# Fitting an antibody Fv to a response regulator's helices and loop

A protein surface that mixes charged and oily side chains poses a chemical problem: a binder must cover the hydrophobic groups while replacing the water it strips from the polar ones. Here that surface belongs to a response regulator transcription factor from Pseudomonadota, possibly a single domain of it. The structures and binding effects described are model predictions, so experiments might show something different.

Target sequence: MQGDTGPAETGAHEEAPSLLSPREKEVLALITKGFTTVEVARMLDLSHFTVRTFVRRIYSKLEVTSKAEAIYEARTLGLLNS

Starting Fv: VH: EVQLQQSGPELVQPGASVKISCKTSGYEFADYRVHWVKQSHGKSLEWIGGIDVLDDEISYKQSFKDKATLTVDKSSSTAYMELNSLTSEDSAVYYCATNKFKYWGQGTLVTVSA VL: DILLTQSPAILSVSPGERVSFSCRASQSVSIFLHWFQQRINGSPRLLIEYASSLASGIPSRFSGSGSGTDFTLTINSVESEDIADYYCQQSYNIPTTFGSGTKLEIK

This is the structural model for those sequences.
């Protein structure tokens, strides 16, 4: 559906970049490149549980429930640097 | 600025225990695993173990499993390593490191002597 | 445990020369191989992560290459401040391990 680029969510989207920690942005970047949470854990030197916790926090902050939604929302908000 | 400040040098007798602290600042403590590394004089680096700060998961190199105990205090952003039953073979510099070994403490010299 | 063998044990070079450090793993570590510098009385300093990625703040004269079992750290033009011990480290398997080290000397 539609090509509108603006956020369709709450006003919290305008604050999303300031709400994601540097570590959360790093996790998000790897998830959006297609790495699994197990692979992210290895790359970031974290337990799998800790990575899943970051993913849950990221999705909550972005108000999304899927990876596809997260990728779309992250690009819309300018959160991806690579 | 990220800093890992370790406790000062220890001169101890065989059989004693020591507890080394690693106080962190300049980053979110729960974001990265804290590692501990041994370096005997003139030797290479040897990984002792690591602790995931968020969930307290601990991994040890097998040879250190009964020698070292890793803990964290999240309220003070401080990691600890306790070494027990010290012998002269435990004399070394001990480092803490975090963020995939990007940041290192200054090292703590432990000398075990009679 | 994955053994990392560094060769040679000592490299002696003149300022401005190109130098290469070798690290060989006893089994594949994919790209999970990292390089560190340690000056006398100093803490280890990360130079290269994931075989070839230059760490932030590290001079561009440093570079890394390789994958699998054979890895190389290169200093394009050695400077006097590069006098140090150099270590490779693998993060592919637990326990993470460090290489035996190569000492760089300036003649």
């Amino acid at each position: 559906m539609q090509g509108d680029t603006g956020p369709a969510e709450t006003g919290a989207h305008e604050e999303a970049p300031s709400l994601l920690s540097p570590r959360e942005k790093e996790v998000l970047a790897l998830i959006t490149k297609g790495f699994t949470t197990v692979e992210v854990a290895r790359m970031l030197d974290l337990s799998h549980f800790t990575v899943r916790t970051f993913v849950r926090r990221i999705y909550s902050k972005l108000e999304v429930t899927s990876k596809a939604e997260a990728i779309y929302e992250a690009r819309t908000l300018g959160l991806l640097n690579s | 600025e990220v800093q890992l400040q370790q406790s000062g040098p220890e001169l101890v007798q065989p059989g004693a225990s020591v507890k080394i602290s690693c106080k962190t600042s300049g980053y979110e403590f729960a974001d990265y695993r804290v590692h501990w590394v041994k370096q005997s004089h003139g030797k290479s680096l040897e990984w002792i173990g690591g602790i995931d700060v968020l969930d307290d998961e601990i991994s040890y190199k097998q040879s250190f499993k009964d020698k070292a105990t890793l803990t964290v205090d999240k309220s003070s952003s401080t990691a600890y390593m306790e070494l027990n039953s010290l012998t002269s073979e435990d004399s070394a510099v001990y480092y803490c490191a975090t963020n995939k070994f990007k940041y290192w403490g200054q090292g703590t010299l432990v000398t075990v002597s009679a | 445990d994955i053994l990392l063998t560094q060769s040679p044990a000592i490299l002696s070079v003149s300022p401005g020369e190109r130098v290469s450090f070798s690290c060989r793993a006893s089994q594949s570590v994919s790209i999970f191989l990292h390089w560190f510098q340690q000056r006398i009385n100093g803490s280890p300093r990360l130079l290269i992560e994931y075989a070839s990625s230059l760490a932030s703040g590290i001079p561009s004269r440093f570079s890394g290459s390789g994958s699998g079992t054979d890895f190389t750290l290169t200093i394009n033009s050695v400077e006097s401040e590069d006098i140090a011990d150099y270590y490779c480290q693998q993060s592919y398997n637990i326990p993470t391990t460090f290489g035996s080290g190569t000492k760089l000397e300036i003649k």

HC and LC mark the antibody's heavy and light chains, each numbered sequentially. The site includes target R23, R42, M43 and F49 to F54 on helices, and a loop from D45 to S47. Initially, HC CDR-H1 meets target R23 and D45, CDR-H2 lies along target S47 to T53, and the LC covers target R42 and M43.

## HC Y32F

With HC Y32F, the modelled complex seems about as tightly bound. In CDR-H1, either ring rests against target R23, suggesting that the tyrosine hydroxyl adds little. The starting design stays.

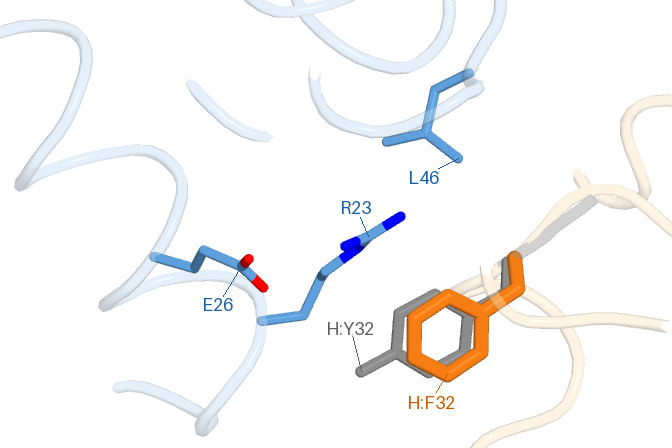
HC Y32F near target R23, E26 and L46, with the old side chain gray, the new one orange and target residues blue. Throughout, dashed lines are the polar contacts of just the one model drawn; the text goes by what most predictions agree on, which may be fewer bonds.

## HC R33G

Our model estimates that HC R33G diminishes binding. This CDR-H1 arginine lies against target D45 and forms a salt bridge with it, which glycine cannot do. The candidate has no reliable pose, so the lost charge pair is a likely cause rather than an observed one. R33 is retained.

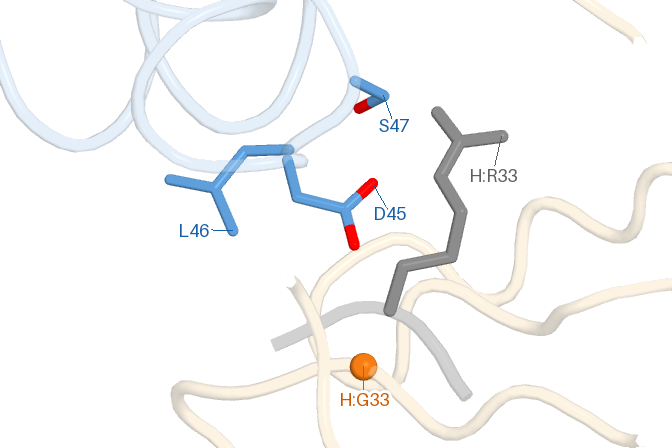
HC R33G with target D45, L46 and S47.

## HC D31N, D52S and L54E

Together, HC D31N, D52S and L54E make predicted binding weaker. Beforehand, HC D31 contacts target R23 and F54, HC D52 hydrogen-bonds to target S47 and T50, and HC L54 leans on target T50 and T53. The candidate removes acidic groups and puts a charge in place of leucine, but it cannot be placed with confidence, and no single substitution can be blamed. None is kept.

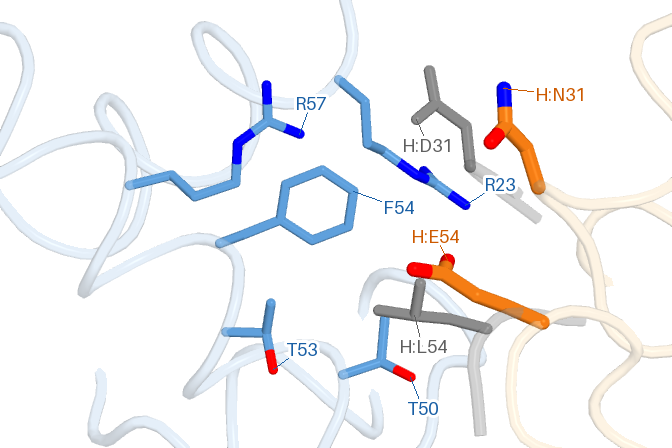
HC D31N and L54E near target R23, T50, T53, F54 and R57.

## LC T96R

With LC T96R, the predicted complex seems more tightly bound. The CDR-L3 threonine makes no lasting contact, whereas arginine reaches target D45 and forms a salt bridge. HC R33 also gains contact with target L46. A carboxylate can accept several partners, so the added positive charge plausibly explains the gain. This becomes the best design so far.

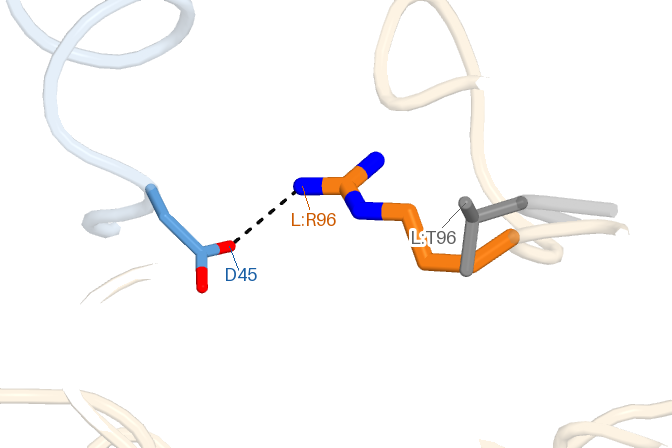
LC T96R with target D45.

## LC S91A

Our model estimates that LC S91A leaves binding essentially unchanged. Serine and alanine at this CDR-L3 position both only graze target R42, so the hydroxyl appears dispensable. The substitution is not carried forward.

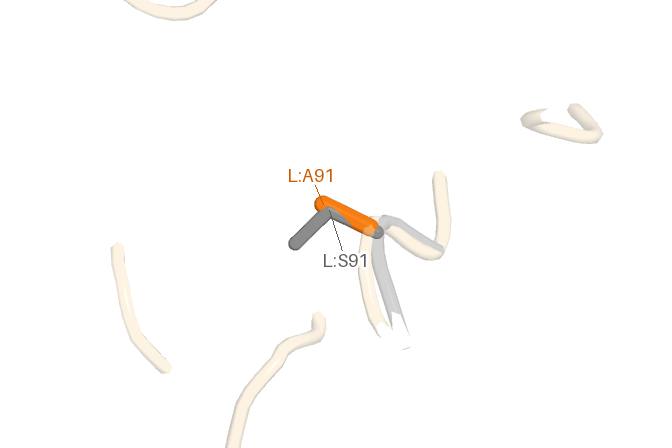
LC S91A, with no target residue close enough to be drawn.

## HC R33P, HC L54S and LC S91G

HC R33P, HC L54S and LC S91G make computed binding far weaker, and the candidate is dropped. Proline cannot supply the salt bridge to target D45, serine offers less surface than leucine to target T50 and T53, and glycine replaces a marginal contact with target R42. The earlier HC R33G result makes position 33 a suspect, but the pose is uncertain and the effects cannot be separated.

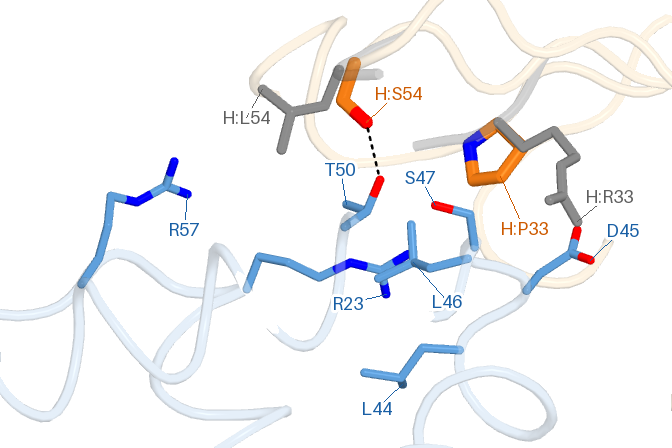
HC R33P and L54S near target R23, L44 to S47, T50 and R57.

## HC E57V

With HC E57V, the modelled complex seems more tightly bound. The CDR-H2 glutamate only brushes target S47, while valine lightly touches S47, F49 and T50. Nearby, HC D52 gains contact with target L46 and T50, and HC L54 with target F54, although HC D55 loses its hydrogen bond to target S47. Replacing a charge with a hydrophobic group may let the loop settle beside the target's aromatic rings. This is now the best design so far.

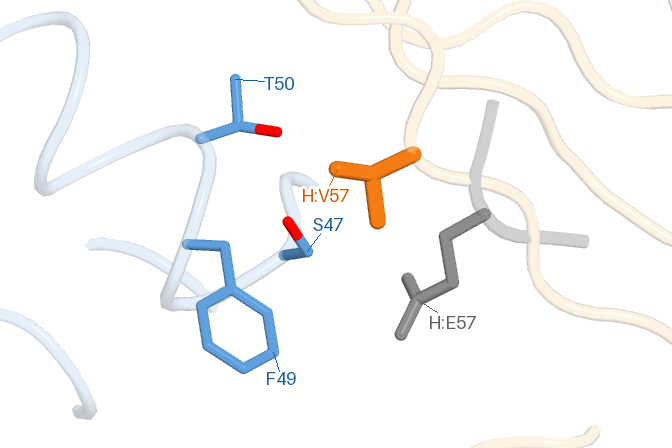
HC E57V with target S47, F49 and T50.

## HC K100R

Our model estimates little change in binding from HC K100R. Both side chains, in CDR-H3, lie against target L44 and D45. Arginine also approaches the positive charge of target R23, with no evident net penalty. Lysine stays.

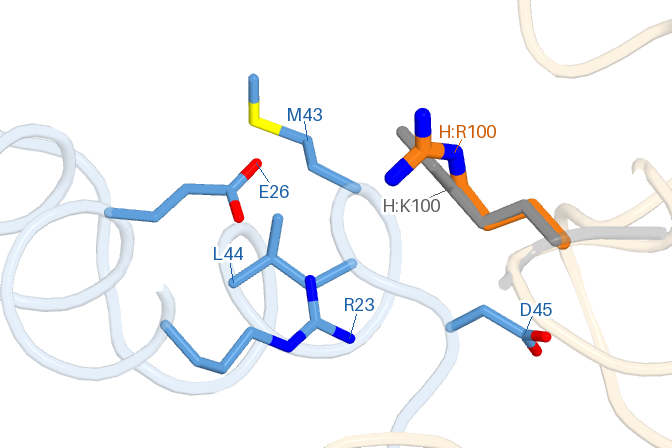
HC K100R near target R23, E26 and M43 to D45.

## HC Y32I, LC S91Q and LC Y92W

HC Y32I, LC S91Q and LC Y92W make predicted binding stronger. HC I32 gives up the tyrosine's contact with target R23. LC Q91 reaches farther than serine, hydrogen-bonding to the backbone of target R42 and touching D45. LC W92 preserves the tyrosine's backbone hydrogen bond and packing with target R42.

The neighbours adjust too. HC D31 gains a hydrogen bond to the target R23 backbone but leaves F54, HC N99 bonds to target R23 and the L44 backbone, and HC K100 stops packing against target L44 and D45. The gain belongs to the group as a whole, and all three substitutions enter the best design so far.

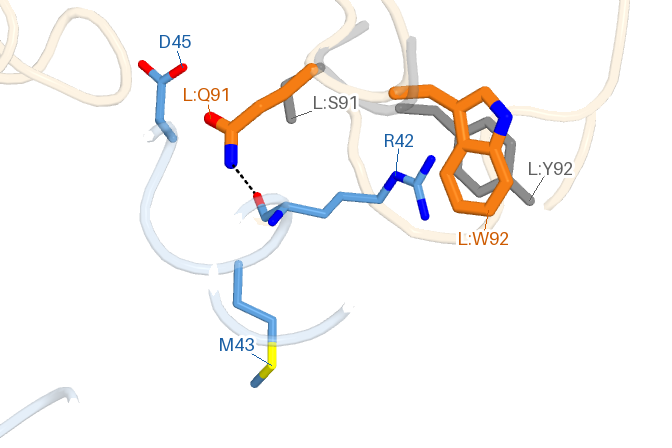
LC S91Q and Y92W with target R42, M43 and D45.

## HC V57E, LC Q91A and LC R96T

With HC V57E, LC Q91A and LC R96T, the computed complex seems much more loosely bound. HC E57 still touches target F49, but brings a charge to its ring. LC A91 loses the hydrogen bond to target R42, and LC T96 loses the salt bridge to target D45. Reversing two individually favorable substitutions probably accounts for much of the decline. The candidate is set aside.

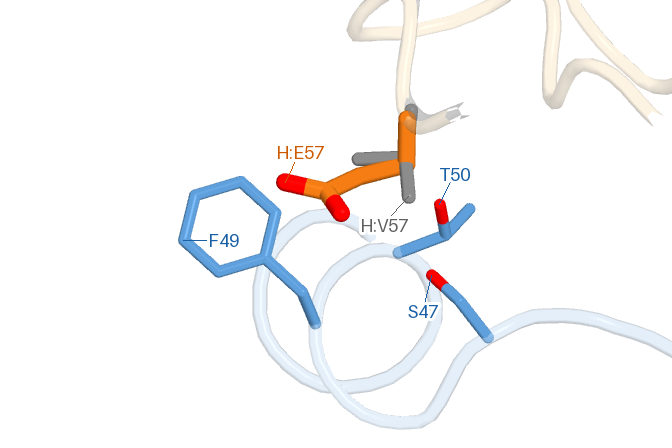
HC V57E with target S47, F49 and T50.

## HC D31M

Our model estimates that HC D31M greatly diminishes binding. The aspartate hydrogen-bonds to target S21 and R23. Methionine lies against target R23 and F54 without those bonds, and HC N99 loses its bond to the target D45 backbone. Added packing elsewhere does not compensate. The start of this target helix seems to favor a hydrogen-bond acceptor over hydrophobic bulk, and D31 stays.

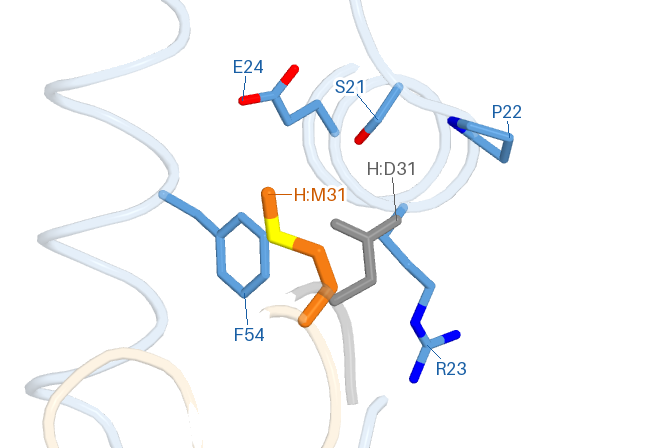
HC D31M near target S21 to E24 and F54.

## HC D55S

HC D55S makes predicted binding scarcely different. In CDR-H2, serine keeps the aspartate's contact with target F49 and T50 and its hydrogen bond to T50, but loses the bond to T53. A small polar residue appears sufficient here, though the substitution is not adopted.

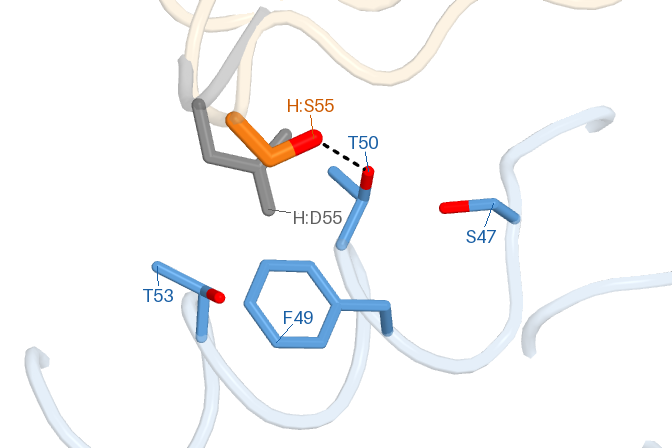
HC D55S with target S47, F49, T50 and T53.

## LC Y50R

With LC Y50R, the modelled complex seems about as tightly bound. The CDR-L2 tyrosine hydrogen-bonds to the backbone of target M43, while arginine finds no consistent partner. Either that bond contributes little or a new contact between HC K100 and target D45 offsets its loss. Tyrosine is retained.

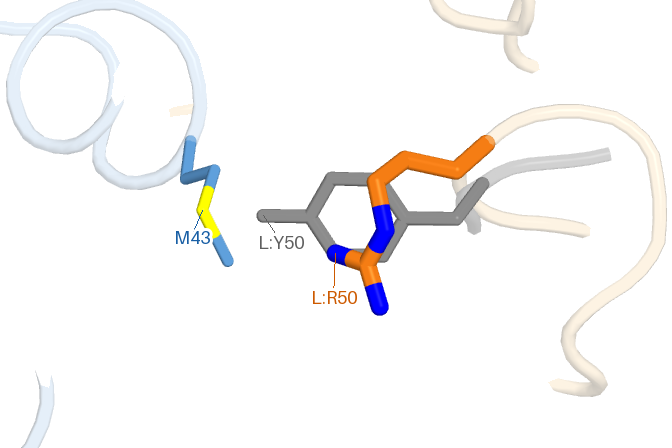
LC Y50R with target M43.

## LC R96K

Our model estimates that LC R96K hardly changes binding. Lysine preserves the salt bridge with target D45. Alongside the threonine results, this suggests that a positive charge with enough reach matters more than arginine's particular shape. R96 stays.

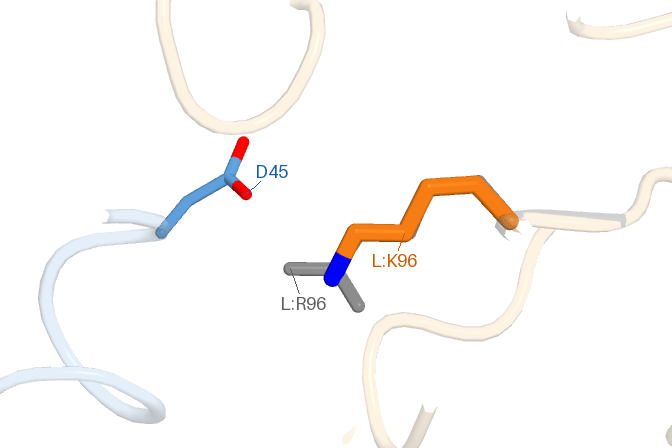
LC R96K with target D45, the old binder laid onto the new pose.

## HC D52K

HC D52K makes predicted binding far weaker. The aspartate hydrogen-bonds to the backbone and side chain of target S47, and to T50. Lysine is longer and cannot accept hydrogen bonds through its charged end, so it probably disrupts this arrangement, although the candidate's pose is unresolved. D52 is kept.

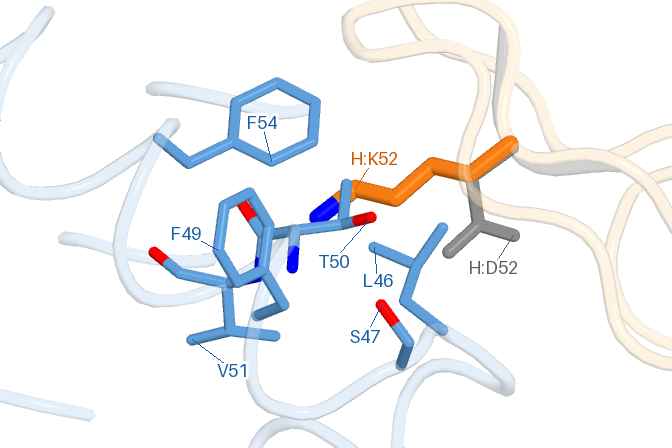
HC D52K near target L46, S47, F49 to V51 and F54, the variant laid onto the earlier design's pose.

## LC Q91A

With LC Q91A alone, the computed complex seems about as tightly bound. Alanine loses both the hydrogen bond to the target R42 backbone and the contact with target D45, so these interactions appear less important than they look. This supports attributing the earlier three-substitution decline mainly to HC V57E and LC R96T. Glutamine stays.

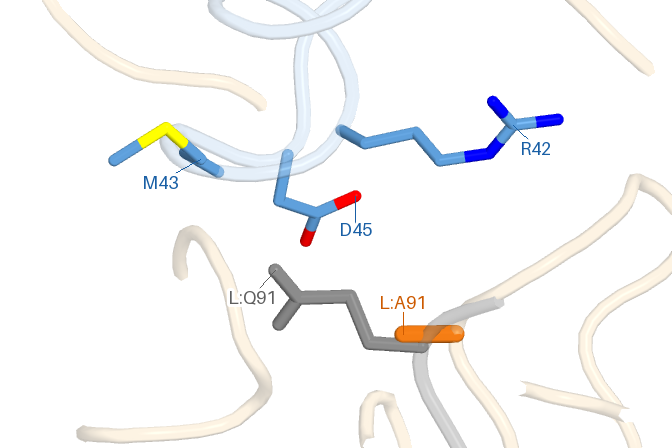
LC Q91A with target R42, M43 and D45.

## The resulting design

The best design overall carries HC Y32I and E57V with LC S91Q, Y92W and T96R. It is predicted to bind far more strongly than the starting Fv, with a confidently modelled interface.

Final Fv: VH: EVQLQQSGPELVQPGASVKISCKTSGYEFADIRVHWVKQSHGKSLEWIGGIDVLDDVISYKQSFKDKATLTVDKSSSTAYMELNSLTSEDSAVYYCATNKFKYWGQGTLVTVSA VL: DILLTQSPAILSVSPGERVSFSCRASQSVSIFLHWFQQRINGSPRLLIEYASSLASGIPSRFSGSGSGTDFTLTINSVESEDIADYYCQQQWNIPRTFGSGTKLEIK

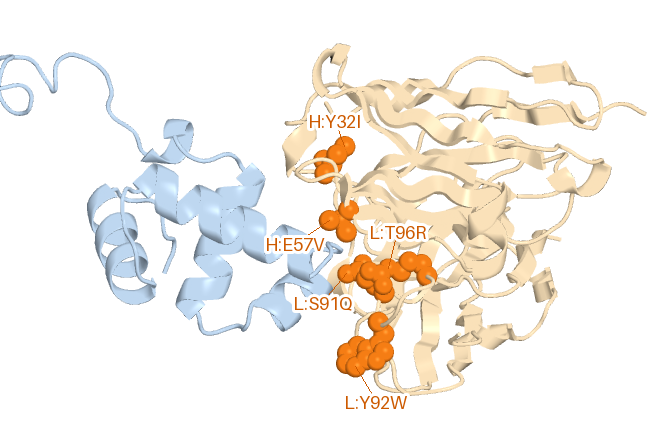
The whole final complex, with the target pale blue, the binder pale orange and side chains that differ from the start as orange spheres.

## What this target wants from a binder

The predictions favor surrounding target D45 with positive charges and hydrogen-bond donors: arginine at HC 33, arginine or lysine at LC 96, and, untested by substitution, histidine at HC 35. They also favor aspartate at HC 31, facing target S21 and R23, and at HC 52, facing target S47 and T50.

Beside target F49, valine is preferred to glutamate at HC 57. HC L54 covers the adjoining helix, and LC F32 and W92 supply aromatic surface near target R42, though their individual contributions are not isolated. HC 55, HC 100, LC 50 and LC 91 tolerate the alternatives tested singly.

The changes to avoid, by these predictions, are removing positive partners from target D45, returning an acid to HC 57, and replacing the aspartates at HC 31 and HC 52 with long hydrophobic or positive side chains, respectively.